# Shaping a nanobody against the RPGRIP1 C2 domain

The surface covered by this nanobody spanned a β-sheet face, its neighbouring loops and a short helix on the C2 domain of human X-linked retinitis pigmentosa GTPase regulator-interacting protein 1 (RPGRIP1). All structures and binding effects described here were computed, and none was measured.

Target sequence: GGRKAQEEEFRSESWEPQNELWIEITKCCGLRSRWLGTQPSPYAVYRFFTFSDHDTAIIPASNNPYFRDQARFPVLVTSDLDHYLRREALSIHVFDDEDLEPGSYLGRARVPLLPLAKNESIKGDF

Starting nanobody: EVQLVESGGGLVQPGGSLRLSCAASGFTFRFFWMYWVRQAPGKGLEWVSEINYDGSSTKYADSVEGRFTISRDNAKNTLYLQMNSLRPEDTAVYYCAKSDVGGPHLLATLESRGQGTLVTVSS

The two are predicted to dock like this:
């Protein structure tokens, strides 16, 4: 909103311990539809910490989808967050939107989160 | 080691009530969404209810909405299912479950469930 006296607004921002963690799912490789001669239409789903599920966009007809999905998660630096990052991995699940059967599941990756507890970033293939 | 132990099942007449409990250990219960799923004789698993990490959001299958209530006590690491107005079609083994994701993908991605507790609704 409108700016109060400069000292008051600065003080408000300085006293709220907020961080953002952001997660990007760039691409997957080598996905296969279970139906011969077709390509899957993949999307990924994950749940970080205490937030709701996050879905990527669906990439039509691709064995090597390039999602470029970014999501930002506002977090408070707490002992709960630290405990979670040190003990848990992020599971990223990939599904085929073209598959109408219960077997639409294409795969899973697990990303250990410990580097984030040490103020490090995580990048790589999982 | 994740352990989930269900209890509270039994034989009850139609219209009756039961309260199921699930004791959880081996993980930090308060970080995870929890679920009830069930398996009727001769059928596959069916999602029944979900509750988010702090209990502020709950959801139910259409077949049980208005009759069942999911709850949790994070201080006691316990999940509950209050079942009212029970019907013969509610007869099943009920399982407490932990999963990474919910909704339509829950059954495909279940991480852990207990041994289950049998609920029989019969005249």
């Amino acid at each position: 909103g409108g700016r109060k006296a400069q000292e008051e607004e600065f003080r408000s921002e300085s006293w709220e311990p907020q961080n953002e963690l952001w997660i990007e799912i760039t691409k997957c490789c080598g996905l296969r539809s279970r139906w011969l001669g077709t390509q899957p239409s993949p999307y990924a789903v994950y749940r970080f910490f205490t937030f709701s599920d996050h879905d990527t966009a669906i990439i039509p007809a691709s064995n090597n989808p390039y999602f470029r999905d970014q999501a930002r998660f506002p977090v408070l630096v707490t002992s709960d967050l630290d405990h979670y990052l040190r003990r848990e991995a992020l599971s990223i699940h990939v599904f085929d939107d073209e598959d109408l059967e219960p077997g639409s599941y294409l795969g899973r990756a697990r990303v250990p989160l410990l580097p984030l507890a040490k103020n490090e970033s995580i990048k790589g293939d999982f | 080691e994740v352990q989930l132990v269900e209890s509270g099942g039994g034989l009850v007449q139609p219209g009756g009530s039961l309260r199921l409990s699930c004791a959880a250990s081996g993980f930090t219960f308060r970080f995870f969404w929890m679920y009830w799923v069930r398996q009727a004789p001769g059928k596959g698993l069916e999602w029944v209810s979900e509750i988010n990490y702090d209990g502020s959001s709950t959801k139910y299958a259409d077949s049980v909405e208005g009759r069942f209530t999911i709850s949790r006590d994070n201080a006691k690491n316990t999940l509950y299912l209050q079942m009212n107005s029970l019907r013969p079609e509610d007869t099943a083994v009920y399982y407490c479950a932990k999963s990474d994701v919910g909704g339509p993908h829950l059954l495909a991605t279940l991480e852990s469930r207990g041994q289950g507790t049998l609920v029989t609704v019969s005249s």

Numbering runs sequentially along each chain rather than by an antibody scheme. Initially, the binder's CDR1 met the helix and nearby loops, CDR2 touched target Thr50, and CDR3 lay across the sheet.

## Round 1: Y53Q

Y53Q slightly weakened predicted binding relative to the starting design. In CDR2, Tyr53 had rested against target Thr50, whereas glutamine only grazed it and Phe49. Hydrogen bonds to target Arg47 and Tyr43 also disappeared, and tyrosine was retained.

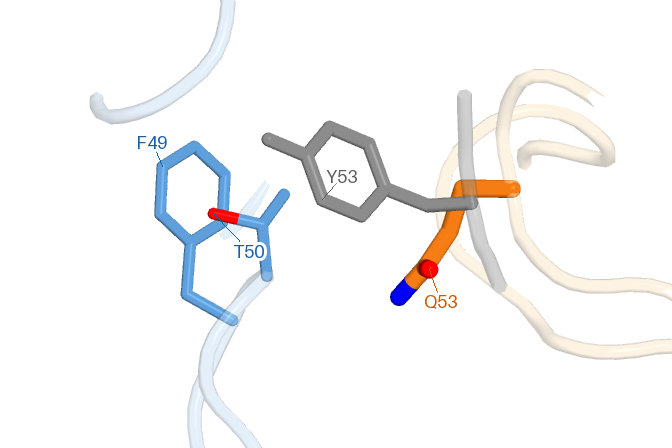
Y53Q beside target Phe49 and Thr50, with the old side chain gray, the new one orange and target residues blue. Only one of the repeated predictions is pictured each time, with dashes for its possible hydrogen bonds; the text goes by what most predictions agree on, which may be fewer bonds.

## Round 2: T28S+V101I

T28S+V101I was predicted to bind slightly more tightly than the running best. In CDR1, Ser28 hydrogen-bonded to target Glu88, where threonine had only brushed the helix. In CDR3, the larger Ile101 kept target Val45 and His93 and also reached Tyr46, Asp53 and Phe95. Either mutation could have helped, and both were carried forward.

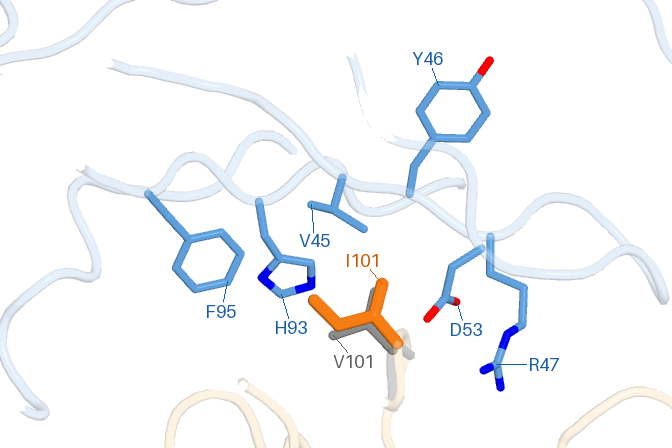
V101I among target Val45, Tyr46, Asp53, His93 and Phe95.

## Round 3: I101V+T109I

With I101V+T109I, the modelled binder held the target about as tightly as before. Val101 touched only target Val45, while Ile109 in CDR3 kept threonine's contacts with target His93, Phe95 and Tyr105. New packing elsewhere may have offset the losses. The running best stood.

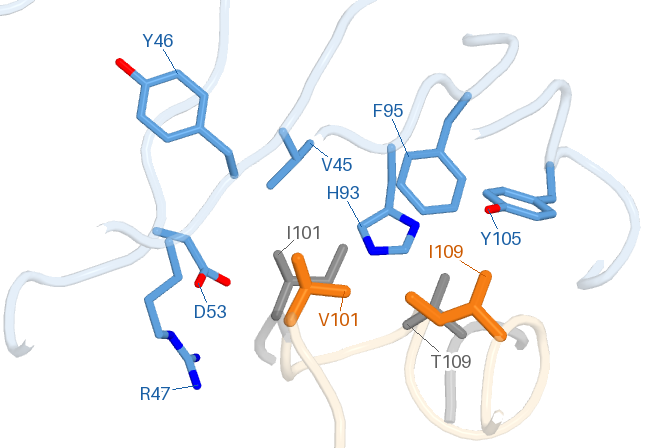
I101V+T109I near target Val45, His93, Phe95 and Tyr105.

## Round 4: W33Y

W33Y left predicted binding essentially unchanged. Either ring at this CDR1 position lay against target Arg47, suggesting that the smaller aromatic was sufficient for that contact. Trp33 stayed.

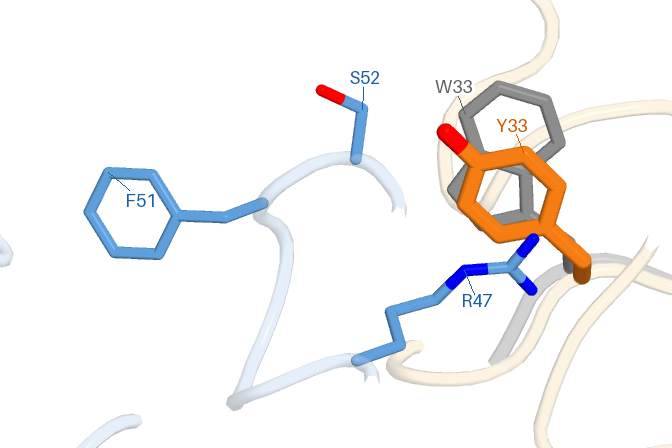
W33Y beside target Arg47, Phe51 and Ser52.

## Round 5: T109V

T109V was computed to be about level with the running best. Valine, similar to threonine in shape, met the same target residues, His93, Phe95 and Tyr105, so the hydroxyl seemed dispensable. The mutation was not kept.

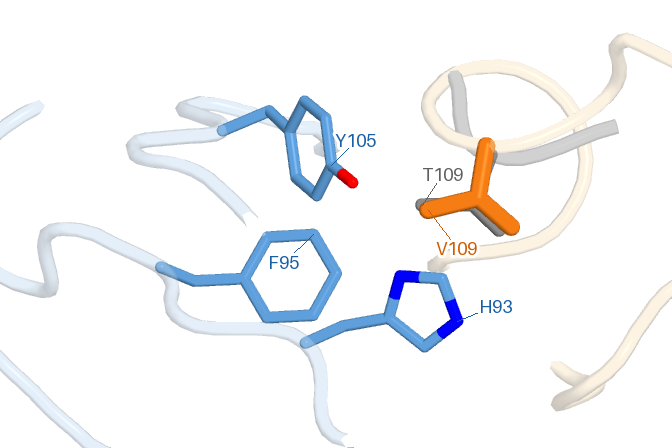
T109V against target His93, Phe95 and Tyr105.

## Round 6: D100Y

With D100Y, the binder was predicted to grip slightly more tightly. In CDR3, Asp100 had hydrogen-bonded to target Ser91 and His93. Tyrosine touched both without those bonds, and binder Ser28 lost its bonds to target Glu88. The broad ring may have covered the sheet better, although the contacts did not clearly explain the gain. Tyr100 joined the running best.

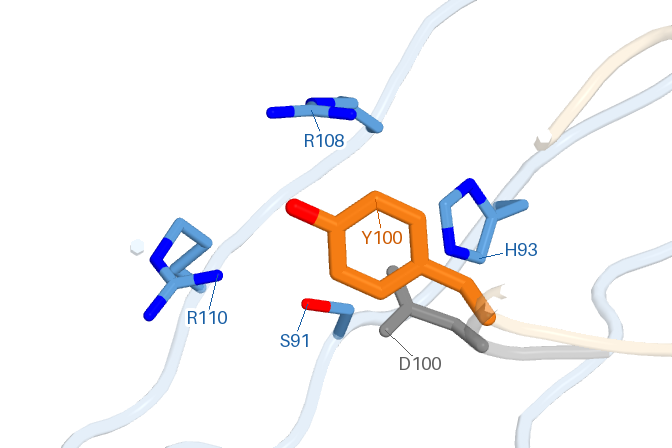
D100Y near target Ser91, His93, Arg108 and Arg110.

## Round 7: I101V+T109I

I101V+T109I, now alongside Tyr100, weakened predicted binding. Val101 gave up target Asp53, His93 and Phe95. Ile109 reached target His93, Phe95 and Tyr105, where threonine by now touched only His93, but this apparently did not compensate. A previously neutral pair thus proved costly in a new background, and it was discarded.

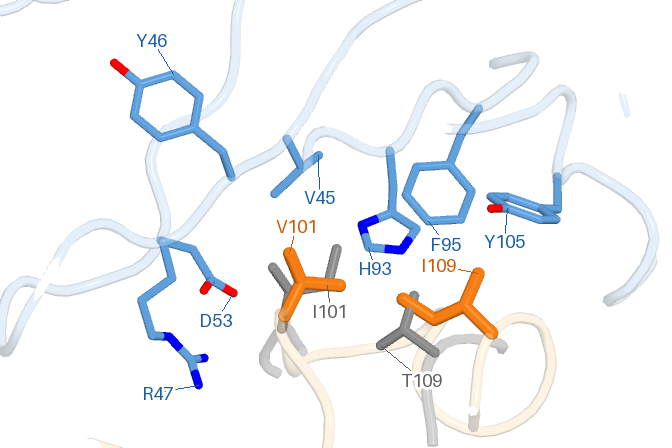
I101V+T109I among target Val45, Asp53, His93, Phe95 and Tyr105.

## Round 8: G102S

G102S came out looser than the running best in the prediction. Serine preserved this CDR3 position's backbone hydrogen bond to target Asp53 and added a bond to Arg47, but binder Tyr100, Ile101 and His105 each lost a contact. The loop may have needed glycine's small size or flexibility, and Gly102 remained.

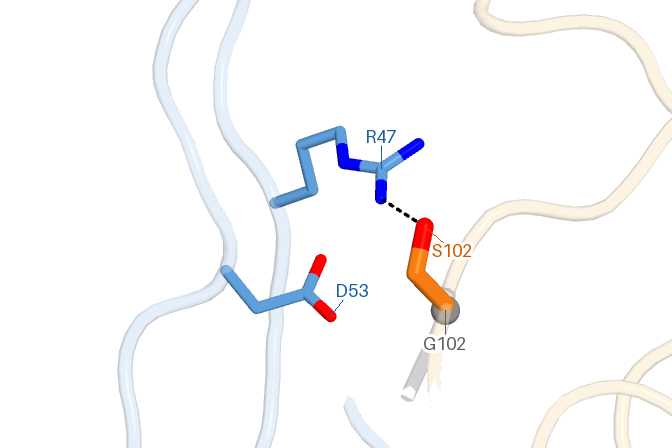
G102S beside target Arg47 and Asp53.

## Round 9: I101W

With I101W, the binder was expected to bind far less tightly. Isoleucine had fitted among target Val45, Tyr46, Asp53, His93 and Phe95, whereas the tryptophan variant could not be placed reliably. The indole was probably too bulky for this site, and Ile101 was kept.

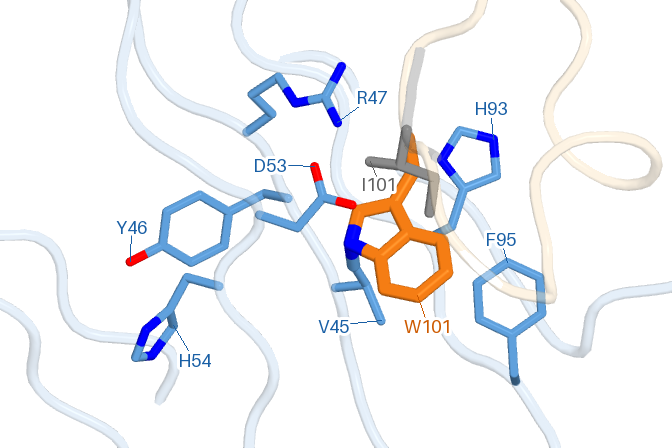
I101W with target Val45, Tyr46, Asp53, His93 and Phe95.

## Round 10: T109K

T109K lowered computed affinity relative to the running best. Lysine left target His93 for Gly103 and Tyr105, the binder shifted, and its Ile101 lost target Val45. A long, charged side chain seemed ill suited to this aromatic patch, so Thr109 stayed.

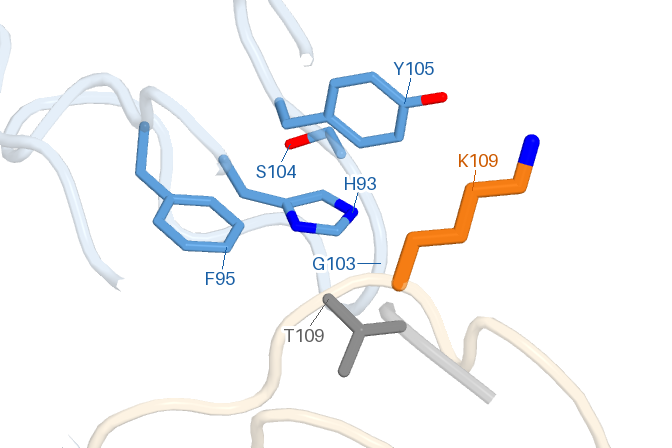
T109K near target His93, Phe95, Gly103 and Tyr105.

## Round 11: W33S+Y100D

W33S+Y100D was predicted to be nearly indistinguishable from the running best. Ser33 replaced tryptophan's packing against target Arg47 and Ser52 with a hydrogen bond to Arg47. Asp100 bonded to target Ser91 and His93 and formed a salt bridge with Arg110. Polar gains may have balanced the loss of two rings, but neither mutation was adopted.

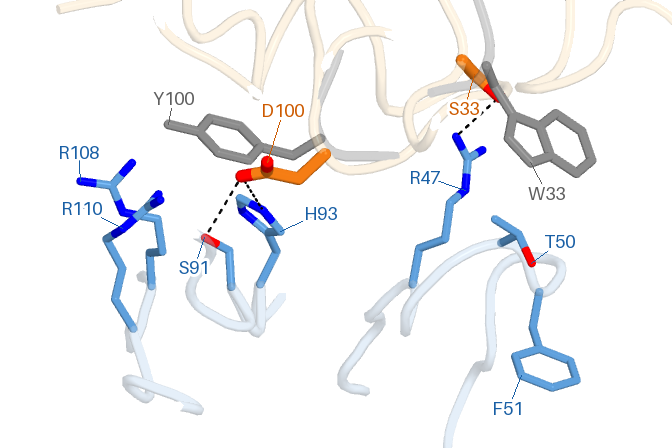
W33S+Y100D with target Arg47, Ser91, His93 and Arg110.

## Round 12: H105V

With H105V, modelled binding was far weaker. In CDR3, His105 had hydrogen-bonded to target Tyr43 and nestled against both Tyr43 and Phe95. The valine variant yielded no dependable binding geometry, plausibly because valine offers neither a ring nor a polar group. His105 was retained.

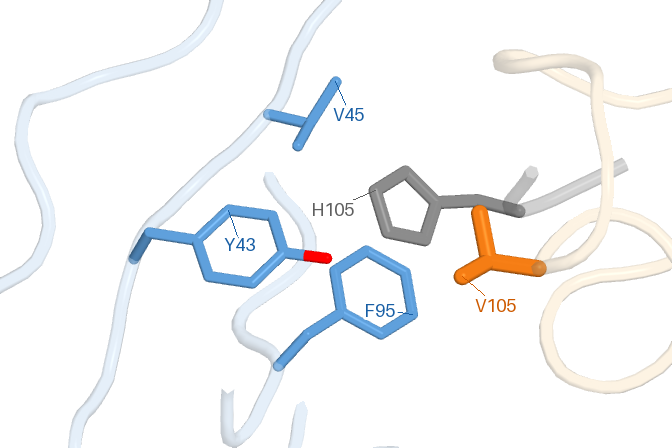
H105V beside target Tyr43, Val45 and Phe95.

## Round 13: F31K

F31K greatly weakened predicted binding. In CDR1, Phe31 had sat among target Phe49, Asp80, His83 and Tyr84, and no convincing complex emerged with lysine. Placing a charge in this largely aromatic site was probably costly. The running best was unchanged.

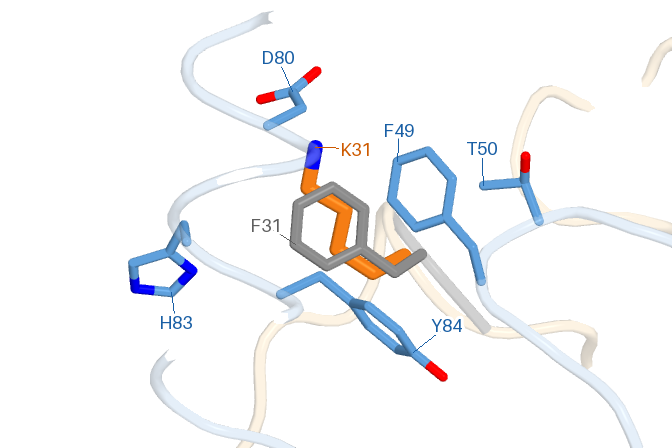
F31K among target Phe49, Asp80, His83 and Tyr84.

## Round 14: Y53N

Y53N was computed to bind more tightly than the running best. Asparagine maintained the contact with target Thr50. Meanwhile, binder Trp33 gained a hydrogen bond to the Thr50 backbone and packing against target Phe51, and binder Tyr100 bonded to target Arg108. Being shorter than tyrosine or glutamine, asparagine may have let its neighbours settle closer. It was carried forward.

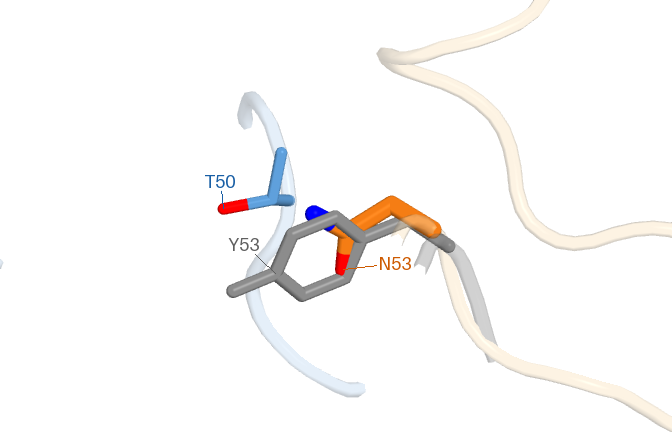
Y53N beside target Thr50.

## Round 15: Y100D+T109V

With Y100D+T109V, the binder was predicted to hold less tightly. Asp100 exchanged target Arg108 for polar bonds to Ser91, His93 and Arg110, while Val109 added target Phe95 and Tyr105. However, binder Trp33 lost its newly gained contacts, and binder His105 lost packing against target Tyr43. These losses may have outweighed the gains, though neither mutation could be blamed alone. Both were dropped.

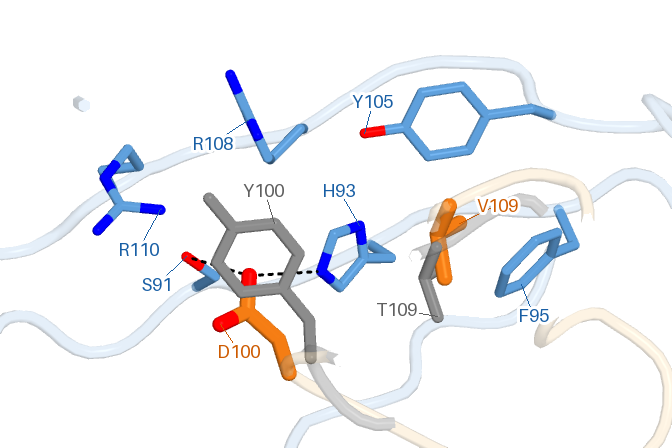
Y100D+T109V near target Ser91, His93, Phe95, Tyr105, Arg108 and Arg110.

## Round 16: P104R

P104R left computed affinity about the same. Proline in CDR3 had made no lasting contact, whereas arginine hydrogen-bonded to target Tyr43 and paired with Asp97. Binder Tyr100 lost target Arg108 and binder Ile101 lost target Asp53, perhaps cancelling the benefit. Pro104 stayed.

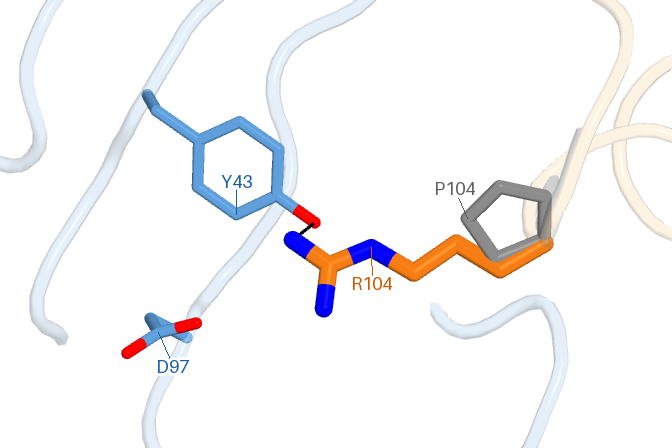
P104R beside target Tyr43 and Asp97.

## Round 17: W33Y

W33Y, now alongside Asn53, roughly matched the running best in predicted binding. Tyrosine still lay against target Arg47 and Phe51, and it hydrogen-bonded to the target backbone at Ser52 instead of Thr50. The exchange seemed even, and Trp33 was kept.

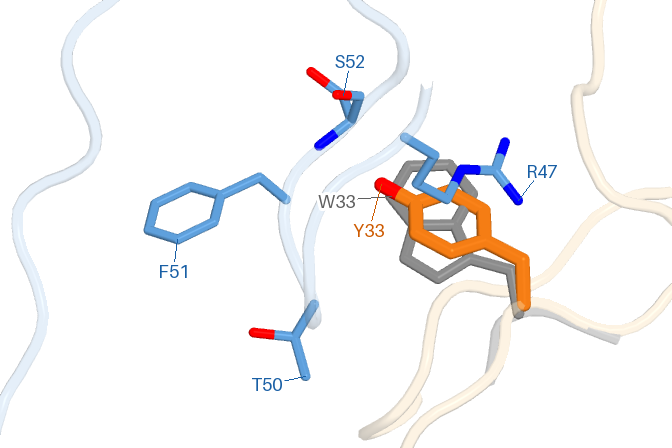
W33Y with target Arg47, Thr50, Phe51 and Ser52.

## The resulting design

The best design overall came from round 14 and carried T28S+Y53N+D100Y+V101I. Its predicted binding was far better than that of the starting nanobody, with moderate confidence in the modelled interface.

Final nanobody: EVQLVESGGGLVQPGGSLRLSCAASGFSFRFFWMYWVRQAPGKGLEWVSEINNDGSSTKYADSVEGRFTISRDNAKNTLYLQMNSLRPEDTAVYYCAKSYIGGPHLLATLESRGQGTLVTVSS

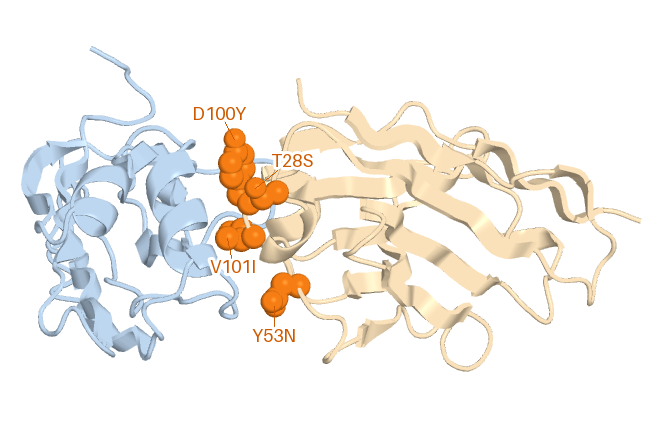
The final complex, with the target pale blue, the binder pale orange and side chains differing from the start as orange spheres.

## What this target wants from a binder

The predictions favored three binder anchors: an aromatic Phe31 against the helix, a medium-sized hydrophobic Ile101 on the sheet, and the polar ring of His105 beside target Tyr43. Lysine at 31, tryptophan at 101 and valine at 105 caused the largest predicted losses, although positions 31 and 105 were each tested with only one alternative.

Around these anchors, the predictions preferred a short amide at binder position 53, glycine over serine at 102 and, modestly, tyrosine at 100. Position 33 accepted either tryptophan or tyrosine, and position 109 suited a compact, uncharged residue better than lysine. The contribution of Ser28 was never isolated. The predictions gave no reason to pursue an extra hydrogen bond or salt bridge where it disturbed the packing of neighbouring residues.